Tuning a helical minibinder against putidaredoxin

The starting design was a 69-residue minibinder of three helices, which rested mainly by its second and third helices on putidaredoxin, a bacterial iron-sulfur electron carrier. All structures and binding effects here were computed rather than measured, and may be mistaken.

Target sequence: MSQEIILHYKSADGTIRTVDARVGDSVMDTAVQNDVDEVVAECGGSLICATCHVYLDESTAALFAEPDDMELEMLEGVAAERRENSRLSCQLIIKPELAGHTIETPERQ

Starting binder: SRFRRLMRRALRRYGYSDREAERVIRAHEELMRRIARAKGLSPREYERLEERMYDWNVRNMRAYHARRQ

In silico complex, binder last:
Amino acid sequence: MSQEIILHYKSADGTIRTVDARVGDSVMDTAVQNDVDEVVAECGGSLICATCHVYLDESTAALFAEPDDMELEMLEGVAAERRENSRLSCQLIIKPELAGHTIETPERQ
Amino acid sequence: SRFRRLMRRALRRYGYSDREAERVIRAHEELMRRIARAKGLSPREYERLEERMYDWNVRNMRAYHARRQ
């Protein structure tokens, strides 16, 4: 059976949604499956939508490879504010070390 | 456009319905328009962005399915 971990999504107003996440799914997949509205609204419910923008704190970002050049270019087109810690959540594959971490979602547009 | 045709074909191969594929394509077209606007892309540069966007999506779909093998 695939491993599940606890993952938190924090909205811009500080509200936290806690979900079960399956190792091997992306952060985007998990958000869509759990109706995390900020992510669903931006990507339109698509499971491979490259517009599912999130922010990672330093400890969380360290768990993942840096974005490649195409991800960086796509981040220039996101609707919400782009920050240094912006990522596309489709690129963030859930691993056991992510357990208990918090993913910040952008303002709804 | 060539992007729409190629994307629809790729998404169909990965089992997306026509409705789902259209949603994916529209979302990516909007993203590409935003990028083009932010960077002031010429039509030729926009066409190259479409090519890279297609390649990106094919790569991501392959990676997604490989993780589930």

The binder's L31, I35, M53 and W56 covered the target helix bearing M70, E73, M74 and G77, where binder K39 and R52 both formed salt bridges with E73. Binder Y16 and M61 lay against I48 in a target loop. Along helix 3, N60 hydrogen-bonded to target Q91, while R67 and R68 reached target G24 and D25, respectively. Each step modified the best design so far, called the parent.

1. L49N replaced a helix 3 leucine that only grazed target M70 and E73. The variant scored far below the parent and was dropped. The asparagine just brushed E73, and contacts shifted elsewhere, with binder M61 leaving target I48. So slight a contact hardly explained the loss; asparagine, a poor helix former, may have unsettled the binder's own fold.

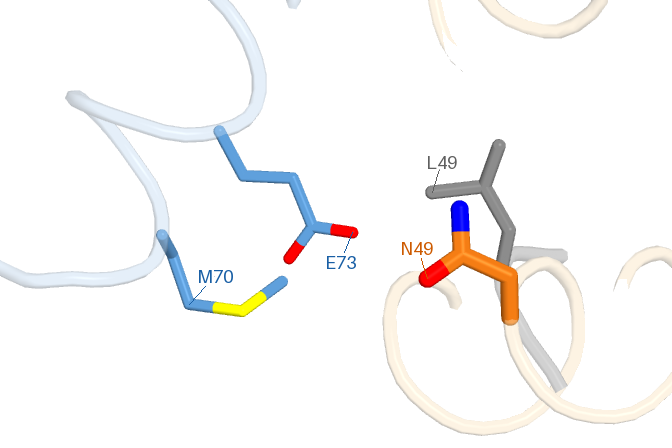
L49N near target M70 and E73, with the old side chain in gray, the new one in orange and target residues in blue. Here and below, any dashes link polar atoms that lie close in one sampled model; the text follows the consensus of the predictions, so the two can differ.

2. W56R changed the helix 3 tryptophan that lay against target M70, M74 and Q91. The predicted effect was negative, and the tryptophan stayed. Arginine kept M70 and paired with target D68 but gave up M74 and Q91, and binder N60 lost its hydrogen bond. A salt bridge apparently could not replace a broad ring on this methionine-rich surface.

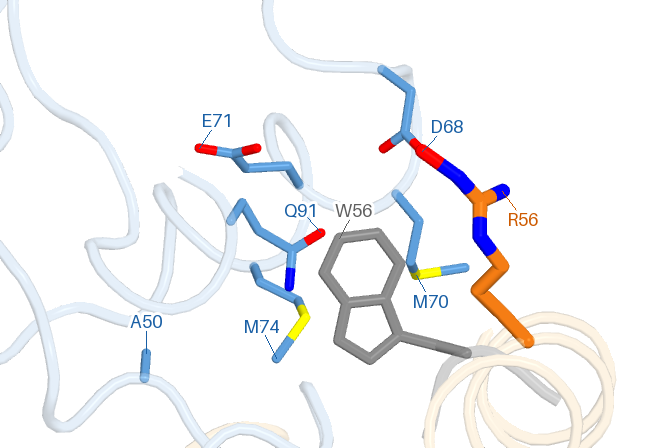
W56R among target D68, M70, M74 and Q91.

3. V24Y+P43D altered a helix 2 valine at the fringe of target S46 and I48, and a helix 3 proline with no lasting target contact. The pair scored level with the parent and was not kept. Tyrosine settled against both residues and hydrogen-bonded to the I48 backbone, while the aspartate stayed free. Added contacts did not guarantee a better design.

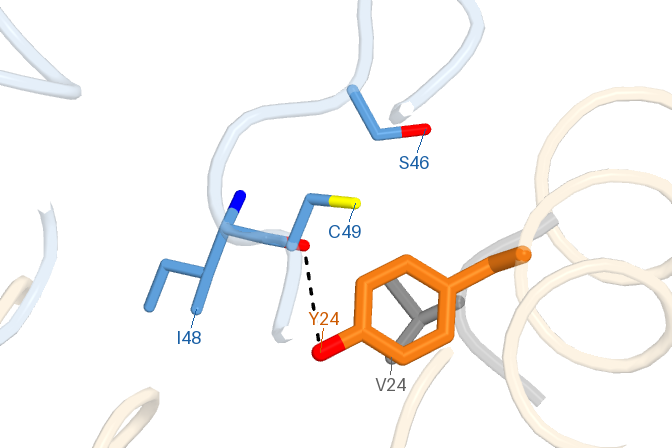
V24Y beside target S46, I48 and C49.

4. R34Y exchanged the helix 2 arginine resting on target G77 and A79. This replacement was expected to hurt and was discarded. Tyrosine lay on target E76 and G77 instead, and binder L31 left target T51. Losing a positive charge near such an acidic surface was a plausible cost.

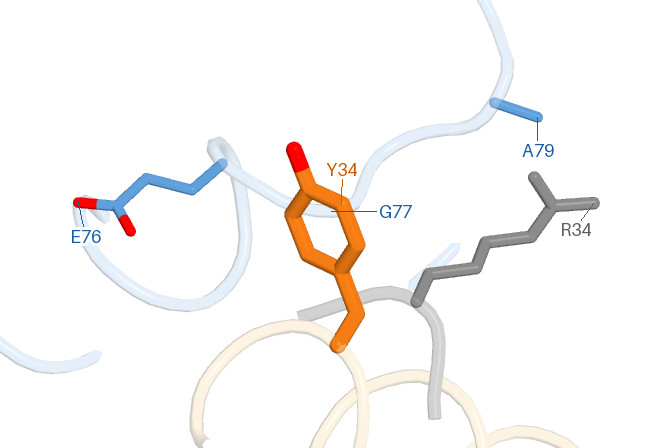
R34Y with target E76, G77 and A79.

5. M61L replaced the helix 3 methionine touching target I48. Predicted binding was essentially unchanged, so the parent stood. Leucine held the same contact, suggesting that either nonpolar side chain could serve there.

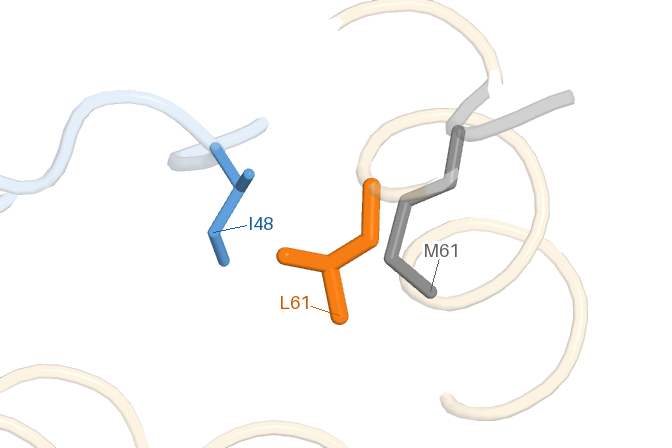
M61L next to target I48.

6. K39N removed the helix 2 lysine that paired with target E73. The variant was predicted to bind more weakly and was set aside. Asparagine hydrogen-bonded to target E76, but this neutral contact was probably a poor substitute for charge attraction along the acidic helix.

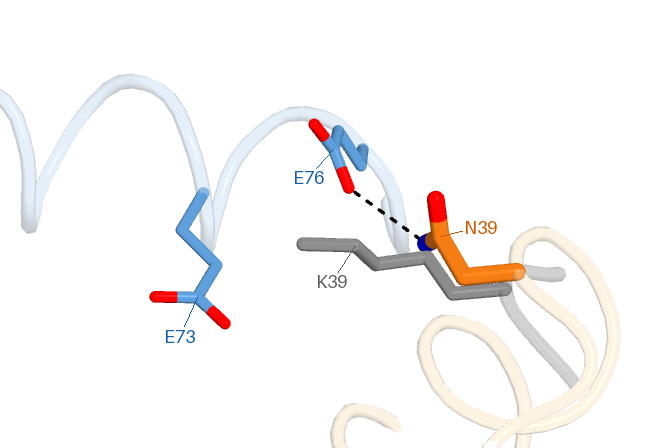
K39N facing target E73 and E76.

7. I35A shortened the helix 2 isoleucine that leaned on target E73. The change was computed to be unfavorable, and isoleucine remained. Alanine touched target E76 instead, its lone methyl group presumably covering less of the target helix.

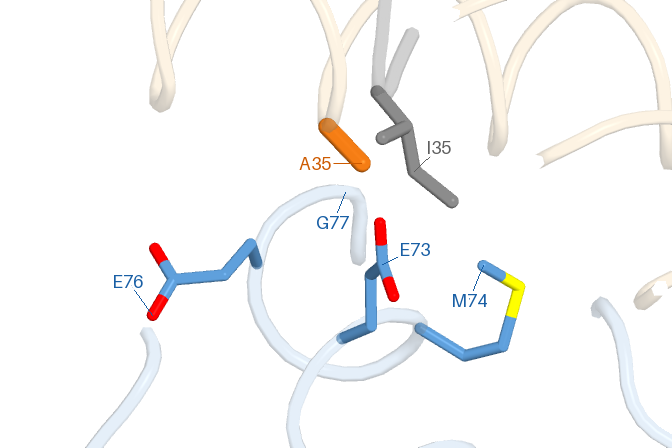
I35A alongside target E73, M74, E76 and G77.

8. R23H+R67E changed a helix 2 arginine that skimmed target G44 and a helix 3 arginine that touched target I93 and hydrogen-bonded to the target's G24 backbone. Together they scored below the parent and were dropped. Histidine only grazed target E42, and glutamate found no stable partner. Repulsion from nearby target aspartates may have disfavored the glutamate, though neither replacement was tested alone.

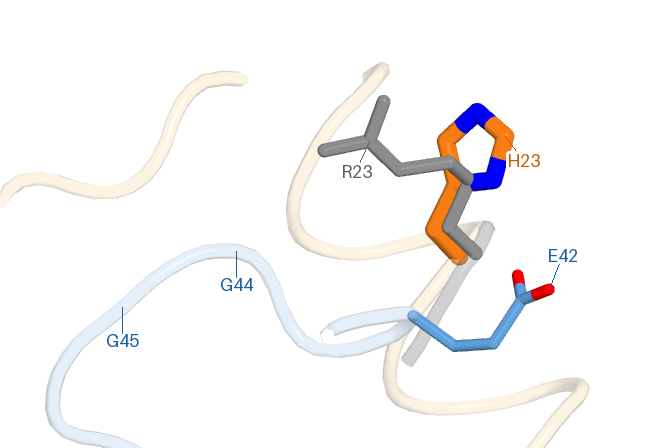
R23H near target E42, G44 and G45.

9. N60Q lengthened the helix 3 amide that hydrogen-bonded to target Q91. The predicted effect was positive, and the variant became the parent. Glutamine preserved that bond and also reached target I48, while binder V24 met target L47. The extra methylene may have helped it span two parts of the site.

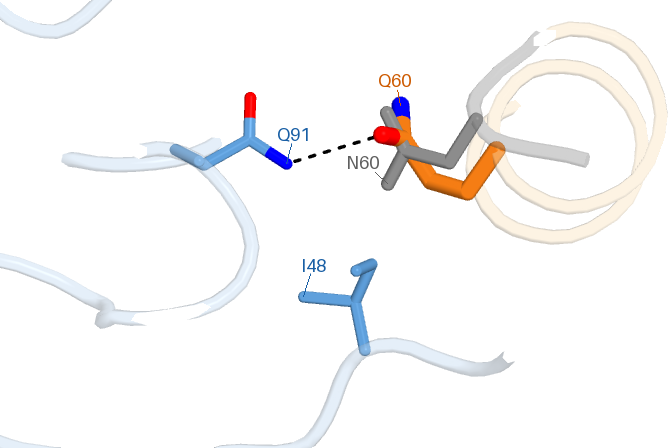
N60Q with target I48 and Q91.

10. H28S replaced a helix 2 histidine that, in this parent, touched target C49 and hydrogen-bonded to the target's I48 backbone. The variant was predicted to bind more tightly and was carried forward. Serine made no lasting target contact, but binder W56 gained target E71 and L88, while some packing elsewhere was lost. Removing the ring perhaps let the binder settle differently.

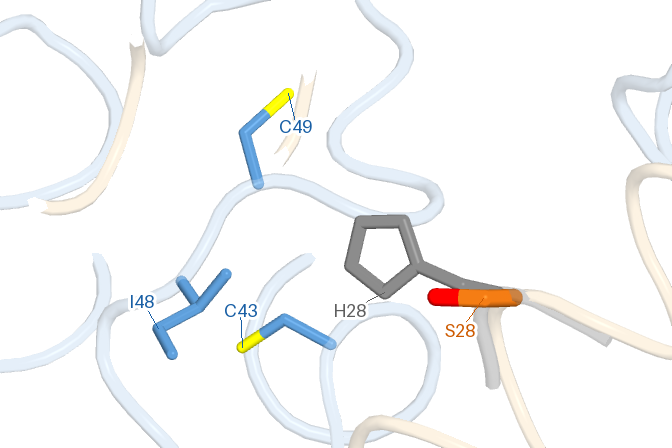
H28S beside target C43, I48 and C49.

11. L11I+Q60N changed a helix 1 leucine without regular target contact and returned the glutamine bonded to target Q91 to asparagine. The pair scored above the parent and succeeded it. Isoleucine reached target I48, and asparagine kept Q91 while touching target A50. Binder W56 and R59 gained hydrogen bonds to the A50 backbone and Q91, respectively, although binder K39 lost its salt bridge. Neither replacement could be credited alone, so this did not establish that asparagine beat glutamine.

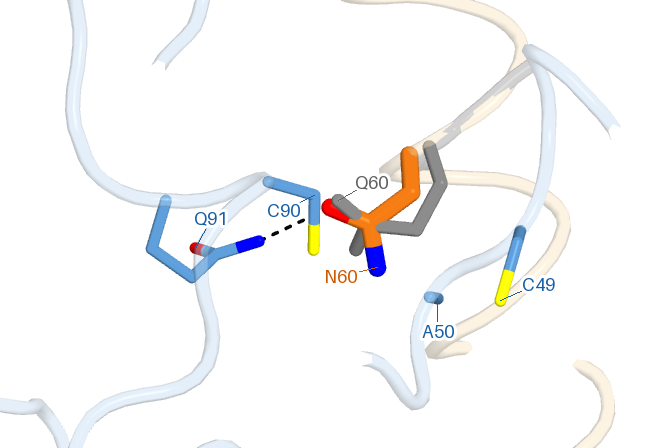
Q60N among target C49, A50, C90 and Q91.

12. R52Y+R67F put aromatic rings in place of two helix 3 arginines, the first paired with target E73, the second now paired with target D29 and touching target I93. The predicted effect was strongly negative, and both arginines stayed. The variant could not be placed reliably on the target, leaving its contacts unknown. Removing both salt bridges at once was a likely cause.

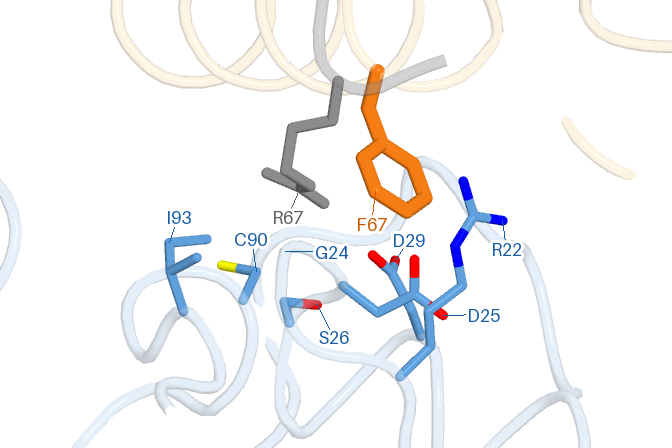
R67F laid onto the parent's pose, near target G24, D25, D29 and I93.

13. R34L+R52Q replaced the helix 2 arginine, by now paired with target E42, hydrogen-bonded to the target's G77 backbone and lying on G77 and A79, along with the helix 3 partner of target E73. The variant was predicted to bind much more weakly and was rejected. Leucine retained only the packing, and glutamine merely brushed target M70 and M74. Lost charge pairing again seemed responsible, though each position's share was unknown.

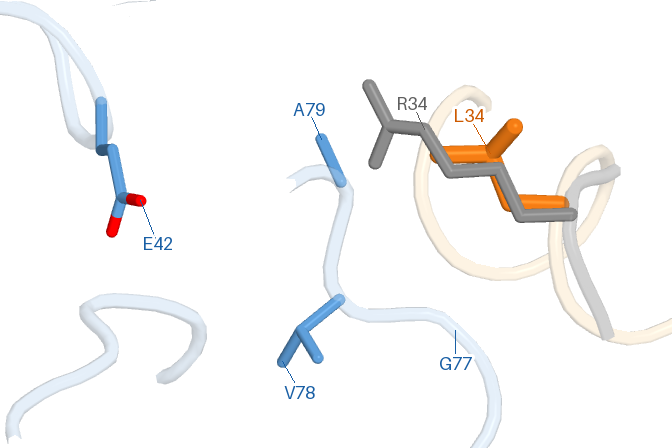
R34L with target E42, G77, V78 and A79.

14. R23K swapped the helix 2 arginine that lightly touched target C43 and G44. It was computed to be neutral and was not adopted. Lysine hydrogen-bonded to the G44 backbone, an edge contact that probably offered little over bonding to water.

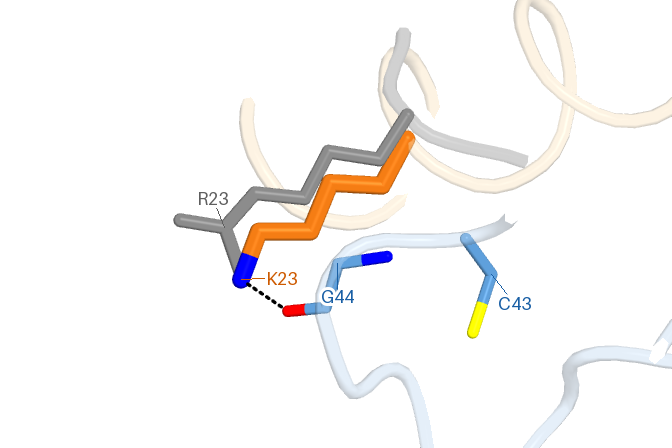
R23K near target C43 and G44.

15. V24I+R68A enlarged the helix 2 valine on target I48 and trimmed the helix 3 arginine that paired with target D25 but sat close to target R22. The variant scored about the same, leaving the parent in place. Isoleucine spread over target C43, S46, I48 and C49, while alanine lost touch with the target. The two effects may have been small or may have cancelled.

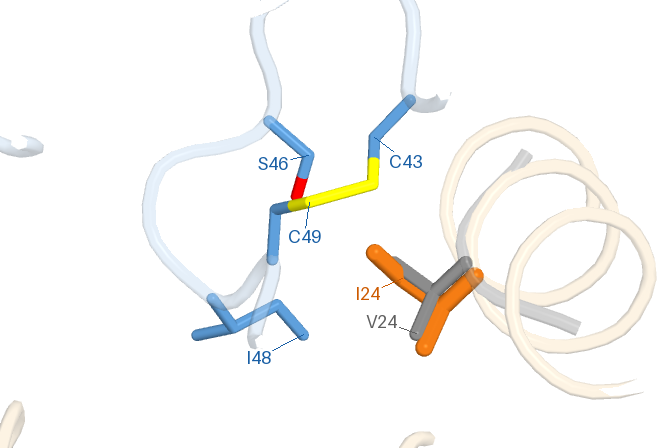
V24I against target C43, S46, I48 and C49.

16. R68K changed only that arginine near target D25 and R22. No real difference in binding was predicted, and the parent was retained. Lysine made no persistent contact, suggesting that the salt bridge had been worth little, perhaps because repulsion from R22 offset it.

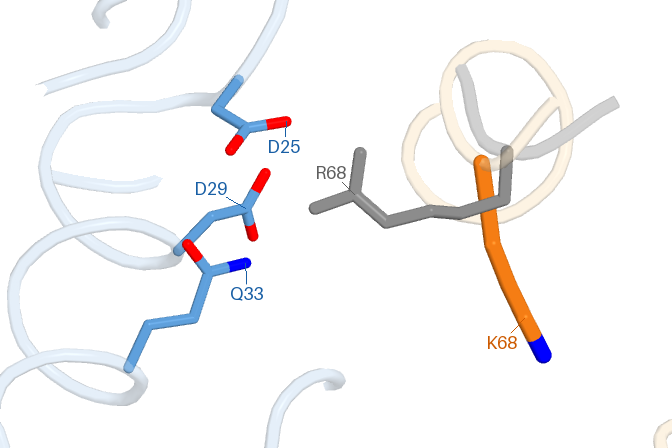
R68K near target D25, D29 and Q33.

The best design came from step 11. It scored far above the start and had a confidently predicted interface, yet differed only by L11I+H28S, since position 60 had reverted.

Final binder: SRFRRLMRRAIRRYGYSDREAERVIRASEELMRRIARAKGLSPREYERLEERMYDWNVRNMRAYHARRQ

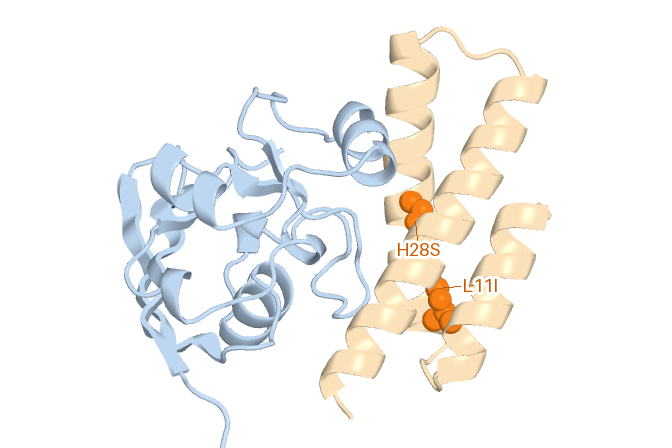
The whole final complex, with the target in pale blue, the binder in pale orange and the L11I and H28S side chains as orange spheres.

The predictions favored a nonpolar center bordered by positive charge. At the center, binder W56 spread its ring over target A50, M70, M74 and L88, with binder L31, I35 and M53 covering the adjoining surface. Binder I11, Y16, V24 and M61 surrounded target I48, and an amide at binder position 60 held target Q91. Small serine was preferred to histidine at binder position 28. Around the rim, binder R34, R52, R59 and R67 met target E42, E73, D68 and D29, respectively.

The changes to avoid in the binder were arginine at 56, alanine at 35, asparagine at 39 or 49, and loss of the arginines at 34, 52 and 67, although the last two were changed only in pairs. Binder positions 23, 24, 61 and 68 tolerated similar side chains, but extra contacts there brought no predicted gain.